# Side-chain replacements in a minibinder against a UPF0102 protein

The target is the UPF0102 protein SAMN04515680_1976 from Actinomycetes.

Target sequence: MAEKDELGRRGEQVAAEWLHENGYTLIDRNWRCPSGELDLVLRHGTTLVFVEVKTRSSLTFGHPFEAITSRKAARLRRLAAAWCREREPGAVAVRIDAIAVTDAWSDRPVVEHLTGIA

Starting binder sequence: MEFKVVDVEFHEDEGNITAIVTYEVEGNNMYRILFWKRSEENPDEFDLQLFGLDEFSDDDLEVVKLVAEKFKDAKTLKEIIEVASQ

In silico complex, binder last:
């Protein structure tokens, strides 16, 4: 298995645990459809939150959130709508967030959470 | 709370129409996702689907009702898109 795939899965686990500790309830993860995939789907209060997880090592210093383009954002919105069509949660408030996890395998991974990025 | 609707996106897939309504609250983009399902009796017409209304706060419900009221008389795809352009 590629080392990068394992790091990504660890980063998603770290993000999910961090979000749980911060009052989010996990609804779904790694949801796939023909047009793409969603990393994490959670509830926070009455808001349905879709979280894109980026996993990095400290050796690749950079800007953890600069890479969300308008095209990527539009795709995430369409994927969120597809998820809602399948799960029928209602016309609830929806938010799209990003989390960057740095050094996911360390004792103290760094988690950076940006709300409402898309 | 004041809401400002900043965009409405439409997508059609397999005879269903999805609208993604973007609005801004305190500098964050929030969305409402609305679905229309093709009428079984009138194939050129679509019915707005409002699921889970009992789960909304009063403020959220007011936003959803304002958007739904805007579209209440729009039944065909052409009409729904025209209303959204306003």
């Amino acid at each position: 298995m590629a080392e990068k795939d394992e790091l990504g899965r660890r980063g998603e686990q770290v993000a999910a645990e961090w979000l749980h500790e911060n009052g989010y309830t996990l609804i779904d993860r790694n949801w796939r459809c023909p047009s793409g995939e969603l990393d994490l789907v959670l509830r926070h209060g009455t808001t349905l939150v879709f979280v894109e997880v980026k996993t990095r090592s400290s050796l690749t210093f950079g800007h953890p959130f600069e890479a969300i383009t308008s095209r990527k954002a539009a795709r995430l919105r369409r994927l969120a709508a597809a998820w809602c069509r399948e799960r029928e949660p209602g016309a609830v408030a929806v938010r799209i967030d990003a989390i960057a996890v740095t050094d996911a395998w360390s004792d103290r991974p760094v988690v950076e959470h940006l709300t409402g990025i898309a | 709370m004041e809401f400002k609707v900043v965009d409405v996106e439409f997508h059609e897939d397999e005879g269903n129409i999805t609208a993604i309504v973007t609005y801004e609250v305190e500098g964050n983009n929030m969305y409402r996702i609305l679905f229309w399902k093709r009428s079984e009796e009138n194939p050129d017409e679509f019915d707005l689907q409002l699921f889970g209304l009992d789960e909304f706060s009063d403020d959220d419900l007011e936003v959803v009702k304002l958007v739904a009221e805007k579209f209440k008389d729009a039944k065909t795809l052409k009409e729904i898109i025209e209303v959204a352009s306003q």

Every structure and outcome here is a computed prediction, with nothing measured in a laboratory.

## 1. M30E

Q: With the starting design as the template, what does M30E do in the binder's third strand?

A: It is predicted to be deleterious. Binder M30 lies against target R95, and with glutamate there the complex can no longer be modelled with confidence. An acid beside an arginine looks attractive, but methionine's long nonpolar chain probably supplies packing that a charge cannot replace. The template keeps M30.

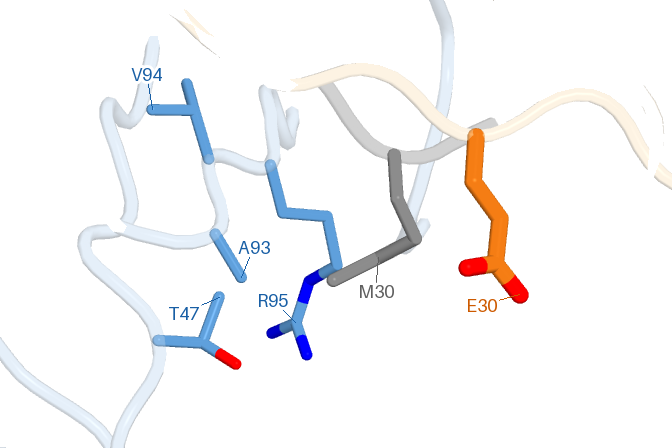
M30E beside target T47, A93, V94 and R95, with the old side chain in gray, the new one in orange and target residues in blue. These views use one predicted model apiece and draw its polar contacts as dashes; a bond that most other predictions lack is treated as absent in the text.

## 2. Y31L

Q: One position along the same strand, how does Y31L fare?

A: This replacement is predicted to be strongly beneficial. Like tyrosine, leucine touches target R77, V94 and I96 and shares a backbone hydrogen bond with V94, although tyrosine's contact and hydrogen bond with target A118 disappear. Nearby, binder N28 settles against target T115 and G116, and binder N29 forms a backbone hydrogen bond with G116. Binder N16 and F56 lose contact with target R85 and A91, respectively.

The smaller hydrophobic side chain may fit this patch better and let the start of the strand approach the target. This variant becomes the template.

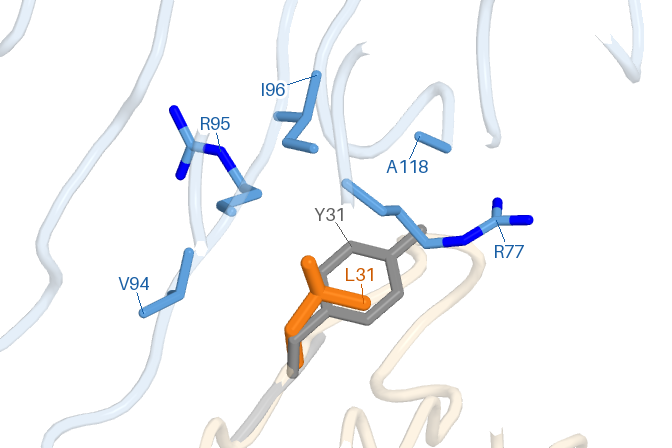
Y31L among target R77, V94, R95, I96 and A118.

## 3. N28E/F56L

Q: What happens with N28E/F56L, which changes the binder's third strand and a loop together?

A: The pair is predicted to be neutral. E28 retains asparagine's hydrogen bond to target T115 but not its packing against T115 and G116. In the loop, F56 touches target R43, P89 and V92, whereas the smaller L56 meets A91. Binder R32 gains a hydrogen bond to the backbone of target V92, and binder F51 parts from target E88. Gains and losses may cancel, and the template is unchanged.

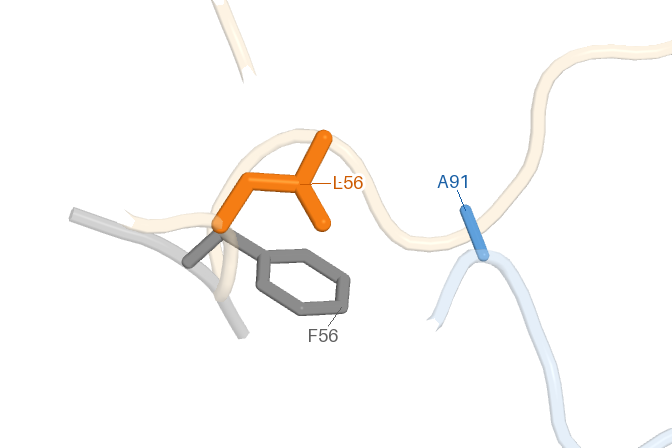
F56L near target A91, with the old binder superimposed on the new pose.

## 4. A19V/T22E

Q: How does the design respond to A19V/T22E in its second strand?

A: The variant is predicted to be advantageous. Neither alanine nor valine at position 19 makes a lasting target contact. Binder T22 only grazes target R77 and A118, and E22 only A118.

The clearer changes lie elsewhere. Binder D7 gains packing and a salt bridge with target R78, while binder E9 trades its salt bridge with target R77 for packing against R78. Binder H11 and N28 stop packing against target R78 and T115, respectively. The effect may be indirect, and neither replacement can be credited alone. Both enter the template.

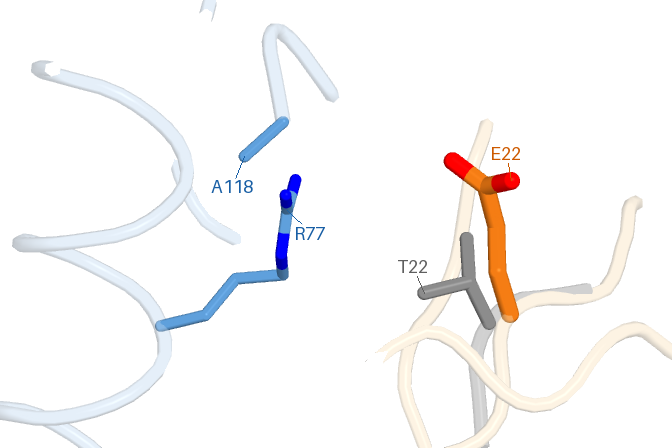
T22E alongside target R77 and A118.

## 5. V8D/D60T

Q: What follows from V8D/D60T, in the binder's first strand and first helix?

A: Together they are predicted to be severely damaging, and no reliable bound arrangement emerges. In the template, V8 merely brushes target R78, as D60 does target T46 and A93. Such faint contacts do not explain the loss. Aspartate suits a strand much less than valine does, so the binder's own fold may suffer, but the replacements are not tested separately. Neither is kept.

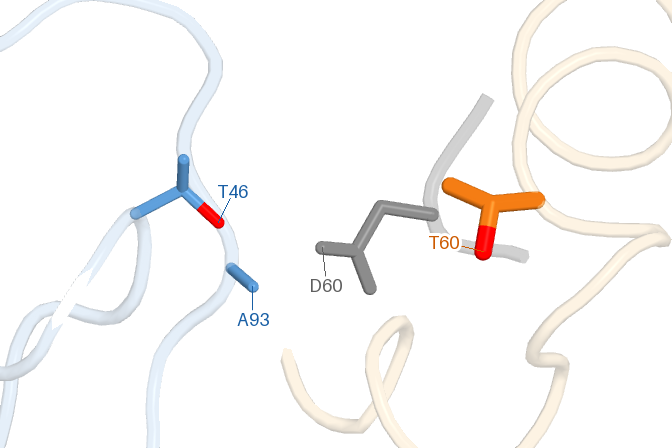
D60T with target T46 and A93.

## 6. N28E/F56L

Q: What does N28E/F56L do on the template that now carries A19V/T22E?

A: Here it is predicted to be beneficial. Binder E28 preserves the hydrogen bond to target T115 and adds packing and a salt bridge with target R95. Position 56 touches target A91 with either side chain, while binder R32 and F51 lose packing against target A91 and G90, respectively.

Glutamate's reach and charge offer a plausible reason, though its effect is not isolated. In this template, N28 and F56 also have less packing to give up than in variant 3, which may be why the same pair fares differently. Both replacements are carried forward.

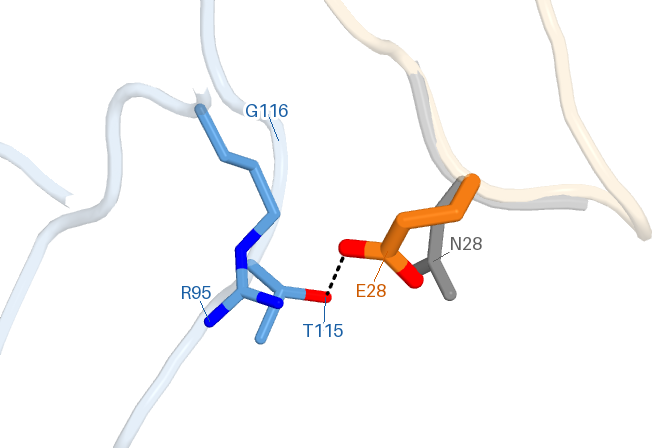
N28E next to target R95, T115 and G116.

## 7. H11Y/I20L

Q: Where does H11Y/I20L, spanning the first and second strands, leave the binder?

A: The combination is predicted to be highly deleterious. In the template, H11 rests against target R85 and hydrogen-bonds to it, and I20 lies against target R77. The variant cannot be placed confidently on the target. Tyrosine may be too bulky, or leucine may lack the branching near the backbone that suits position 20, and either could account for the drop. The template stands.

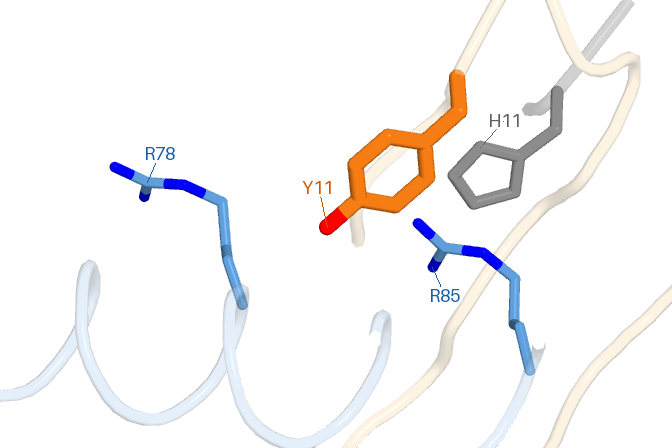
H11Y with target R78 and R85.

## 8. E55I

Q: What is the effect of E55I, which swaps a charge in a binder loop for a hydrophobic group?

A: It is predicted to be tolerated, with no clear gain. Both side chains only skim target T46, which suggests that isoleucine finds little surface to bury. The neighbouring binder residue L56 loses its contact with target A91 at no evident cost. E55 stays in the template.

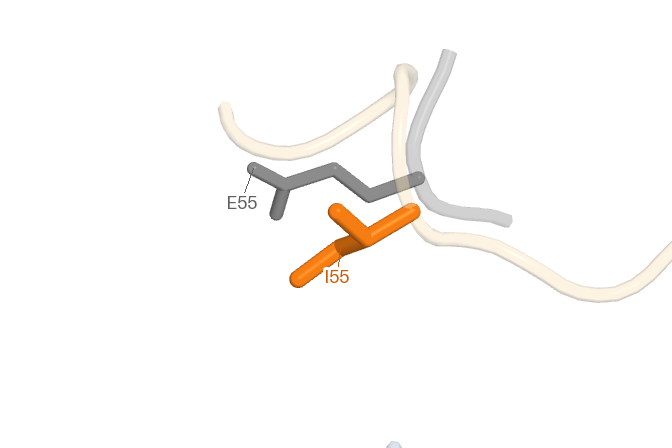
E55I, with no target residue near enough to be drawn.

## 9. N16I

Q: And what of N16I, an isoleucine in the binder's second strand?

A: This one is predicted to be advantageous. In the template N16 has no persistent target contact, whereas I16 leans on target R85. Arginine has a hydrocarbon stem beneath its charged tip, and isoleucine probably takes advantage of that surface while also suiting a strand. I16 joins the template.

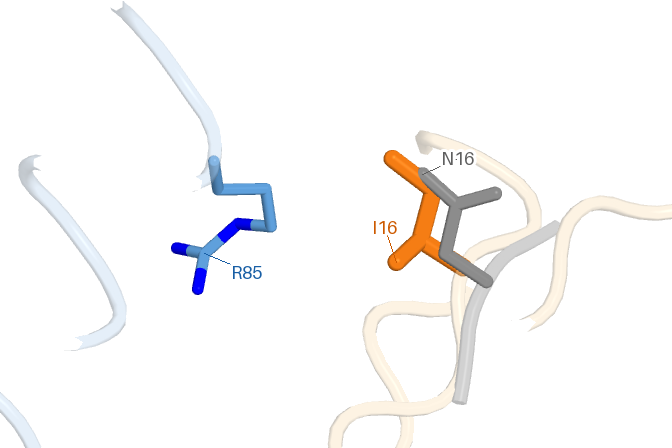
N16I beside target R85.

## 10. K37R

Q: How does K37R, exchanging one positive residue for another in the binder's third strand, turn out?

A: The exchange is predicted to be neutral. Lysine and arginine each form a salt bridge with target E88, so the larger charged group seems to add nothing. The template retains K37.

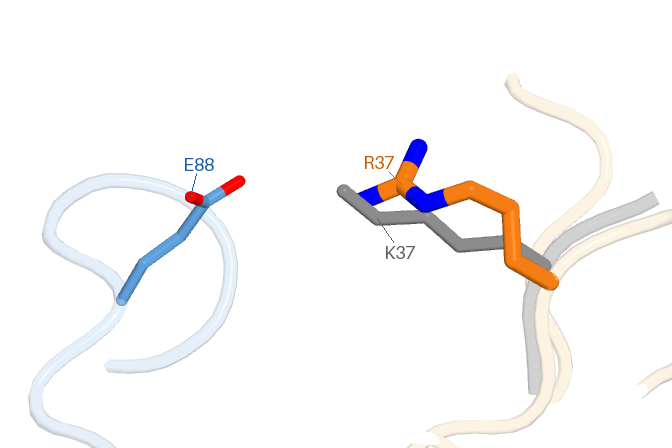
K37R and target E88.

## 11. E9Q

Q: What happens when E9Q removes a negative charge from the binder's first strand?

A: The replacement is predicted to be tolerated, leaving the design about level. Glutamine still lies against target R78 but cannot form glutamate's salt bridge with it. Meanwhile, the bridge between binder E28 and target R95, which comes and goes between models, reappears. Binder D7 also pairs with target R78, which may make the charge at position 9 dispensable. The template keeps E9.

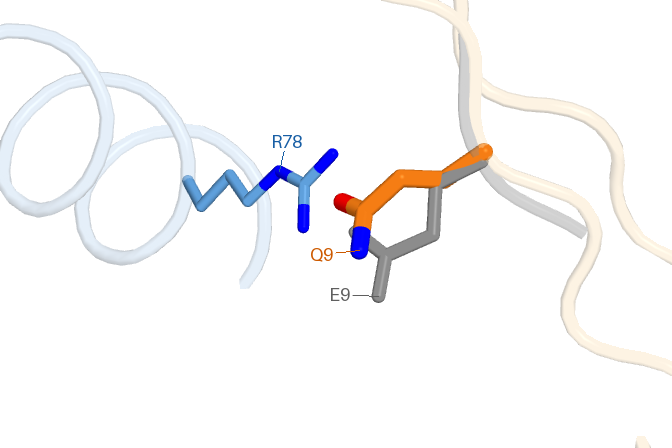
E9Q next to target R78.

## 12. F35Y

Q: F35Y adds a hydroxyl to a ring in the binder's third strand. With what result?

A: It is predicted to be neutral. Phenylalanine touches target C84 and R85, and tyrosine only R85. Around it, binder I33 shifts from target A80 to C84, binder M30 reaches target T47, and binder N29 gains a hydrogen bond to the backbone of target G116. Binder I16 and R32 lose packing against target R85 and V92, respectively. This looks like an even trade, and F35 remains.

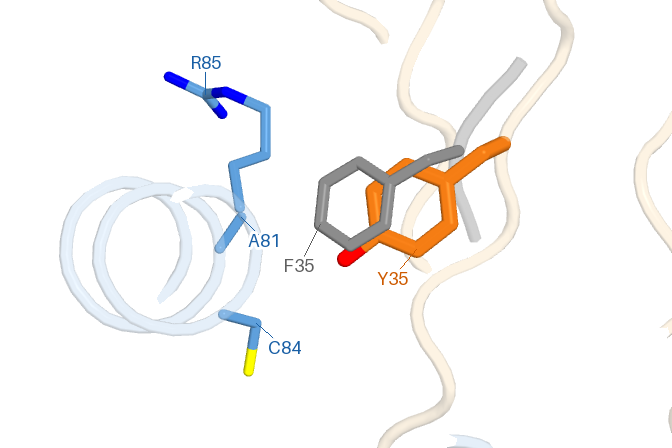
F35Y near target A81, C84 and R85.

## 13. I20D

Q: How does I20D, an acid in the binder's second strand, compare with the template?

A: It is predicted to be severely damaging. Binder I20 sits against target R77, and with aspartate the model finds no dependable way to dock the binder. As with M30E, a nearby arginine does not ensure that an acid fits. The position probably needs nonpolar packing, and a short charged group would be costly to bury. I20 is retained.

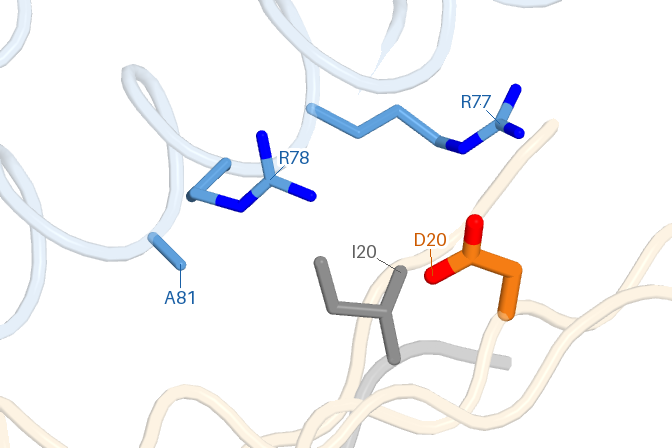
I20D with target R77, R78 and A81.

## 14. I33Y

Q: What does I33Y do in the middle of the binder's third strand?

A: The variant is predicted to be strongly deleterious. Tyrosine keeps isoleucine's contacts with target A80, A81 and V94, reaches C84, and adds hydrogen bonds to the backbones of target R77 and V92. Binder M30 gains contact with target T47, while binder D7 loses packing against target R78.

These contacts do not explain so large a drop. One possibility is that the ring crowds the space beside the target's helix and buries its hydroxyl unfavorably. The template keeps I33.

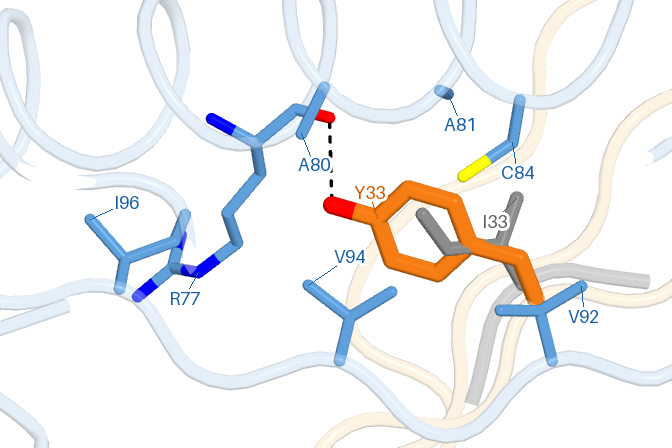
I33Y among target R77, A80, A81, C84, V92, V94 and I96.

## 15. M30V/D60M

Q: What comes of M30V/D60M, in the binder's third strand and first helix?

A: This pair is predicted to be very damaging. V30 loses methionine's packing against target R95 and only brushes V94, while M60 makes fuller contact with target A93 than aspartate does. Binder N29 loses its hydrogen bond to the backbone of target A118, although binder E28 regains its bridge to target R95 and binder R32 meets target A91.

Taken with M30E, this suggests that position 30 needs a long nonpolar side chain, but D60M may share the blame. Neither replacement is adopted.

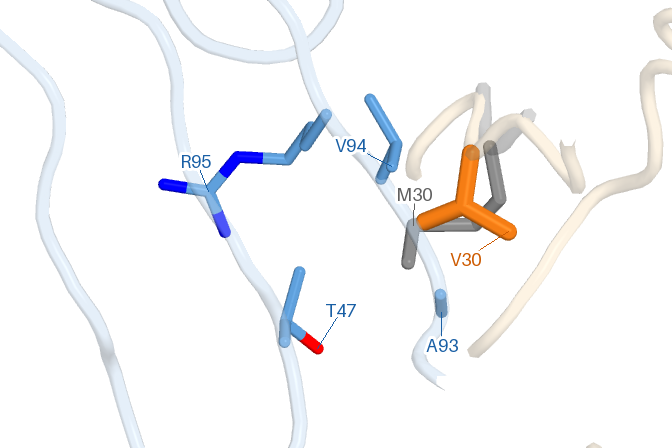
M30V beside target T47, A93, V94 and R95.

## 16. R32M

Q: How does R32M, removing a positive charge from the binder's third strand, fare?

A: It is predicted to be beneficial. R32 hydrogen-bonds to the backbone of target A91 and V92 and lies against V92 and A93. Methionine gives up those bonds and covers A91, V92 and A93. Binder I33 gains a backbone hydrogen bond with target V92, and binder M30 and F35 reach target T47 and P89, respectively.

An uncharged, flexible chain probably suits this nonpolar stretch and lets the strands pair more closely. This variant becomes the template.

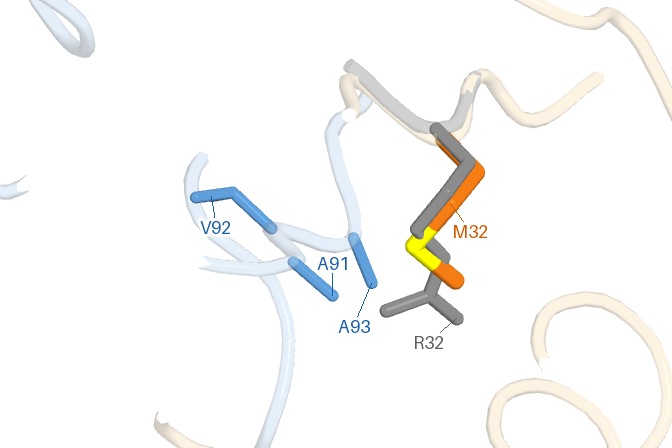
R32M alongside target A91, V92 and A93.

## What this target wants from a binder

The best design overall is variant 16, which carries N16I/A19V/T22E/N28E/Y31L/R32M/F56L. It is predicted to be far better than the start, and its interface is modelled with confidence.

Final binder sequence: MEFKVVDVEFHEDEGIITVIVEYEVEGENMLMILFWKRSEENPDEFDLQLFGLDELSDDDLEVVKLVAEKFKDAKTLKEIIEVASQ

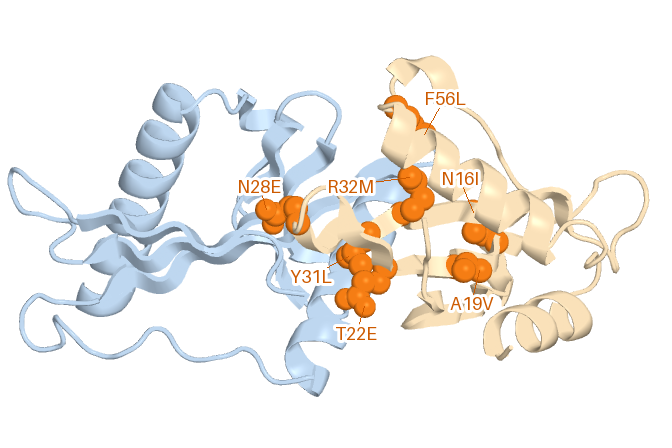
The whole final complex, with the target in pale blue, the binder in pale orange and side chains that differ from the start as orange spheres.

The predictions favor a binder strand that pairs with the target backbone at V92 and V94 and carries hydrophobic side chains of suitable size. Methionine suits binder position 30, against target T47 and R95, and position 32, along target A91 to A93. Positions 31 and 33 favor compact aliphatic residues, with leucine and isoleucine, respectively, far ahead of tyrosine. Position 35 accepts either phenylalanine or tyrosine.

Along the target's arginine-rich helix, the models favor nonpolar packing with polar partners alongside. Binder I20 covers target R77 and A81, and binder I16 covers target R85. Binder D7 and E9 pair with target R78, while binder H11 and E14 engage R85. Near the target's C-terminus, binder E28 and N29 supply hydrogen bonds, though E28 is favored only in combination with other replacements. Binder positions 9, 37 and 55 tolerate the alternatives tried.

The predictions argue against acids at binder positions 20 and 30, even with target arginines close by, and against tyrosine at 31 or 33. They also disfavor V8D/D60T, H11Y/I20L and M30V/D60M, without showing which member of each pair is responsible.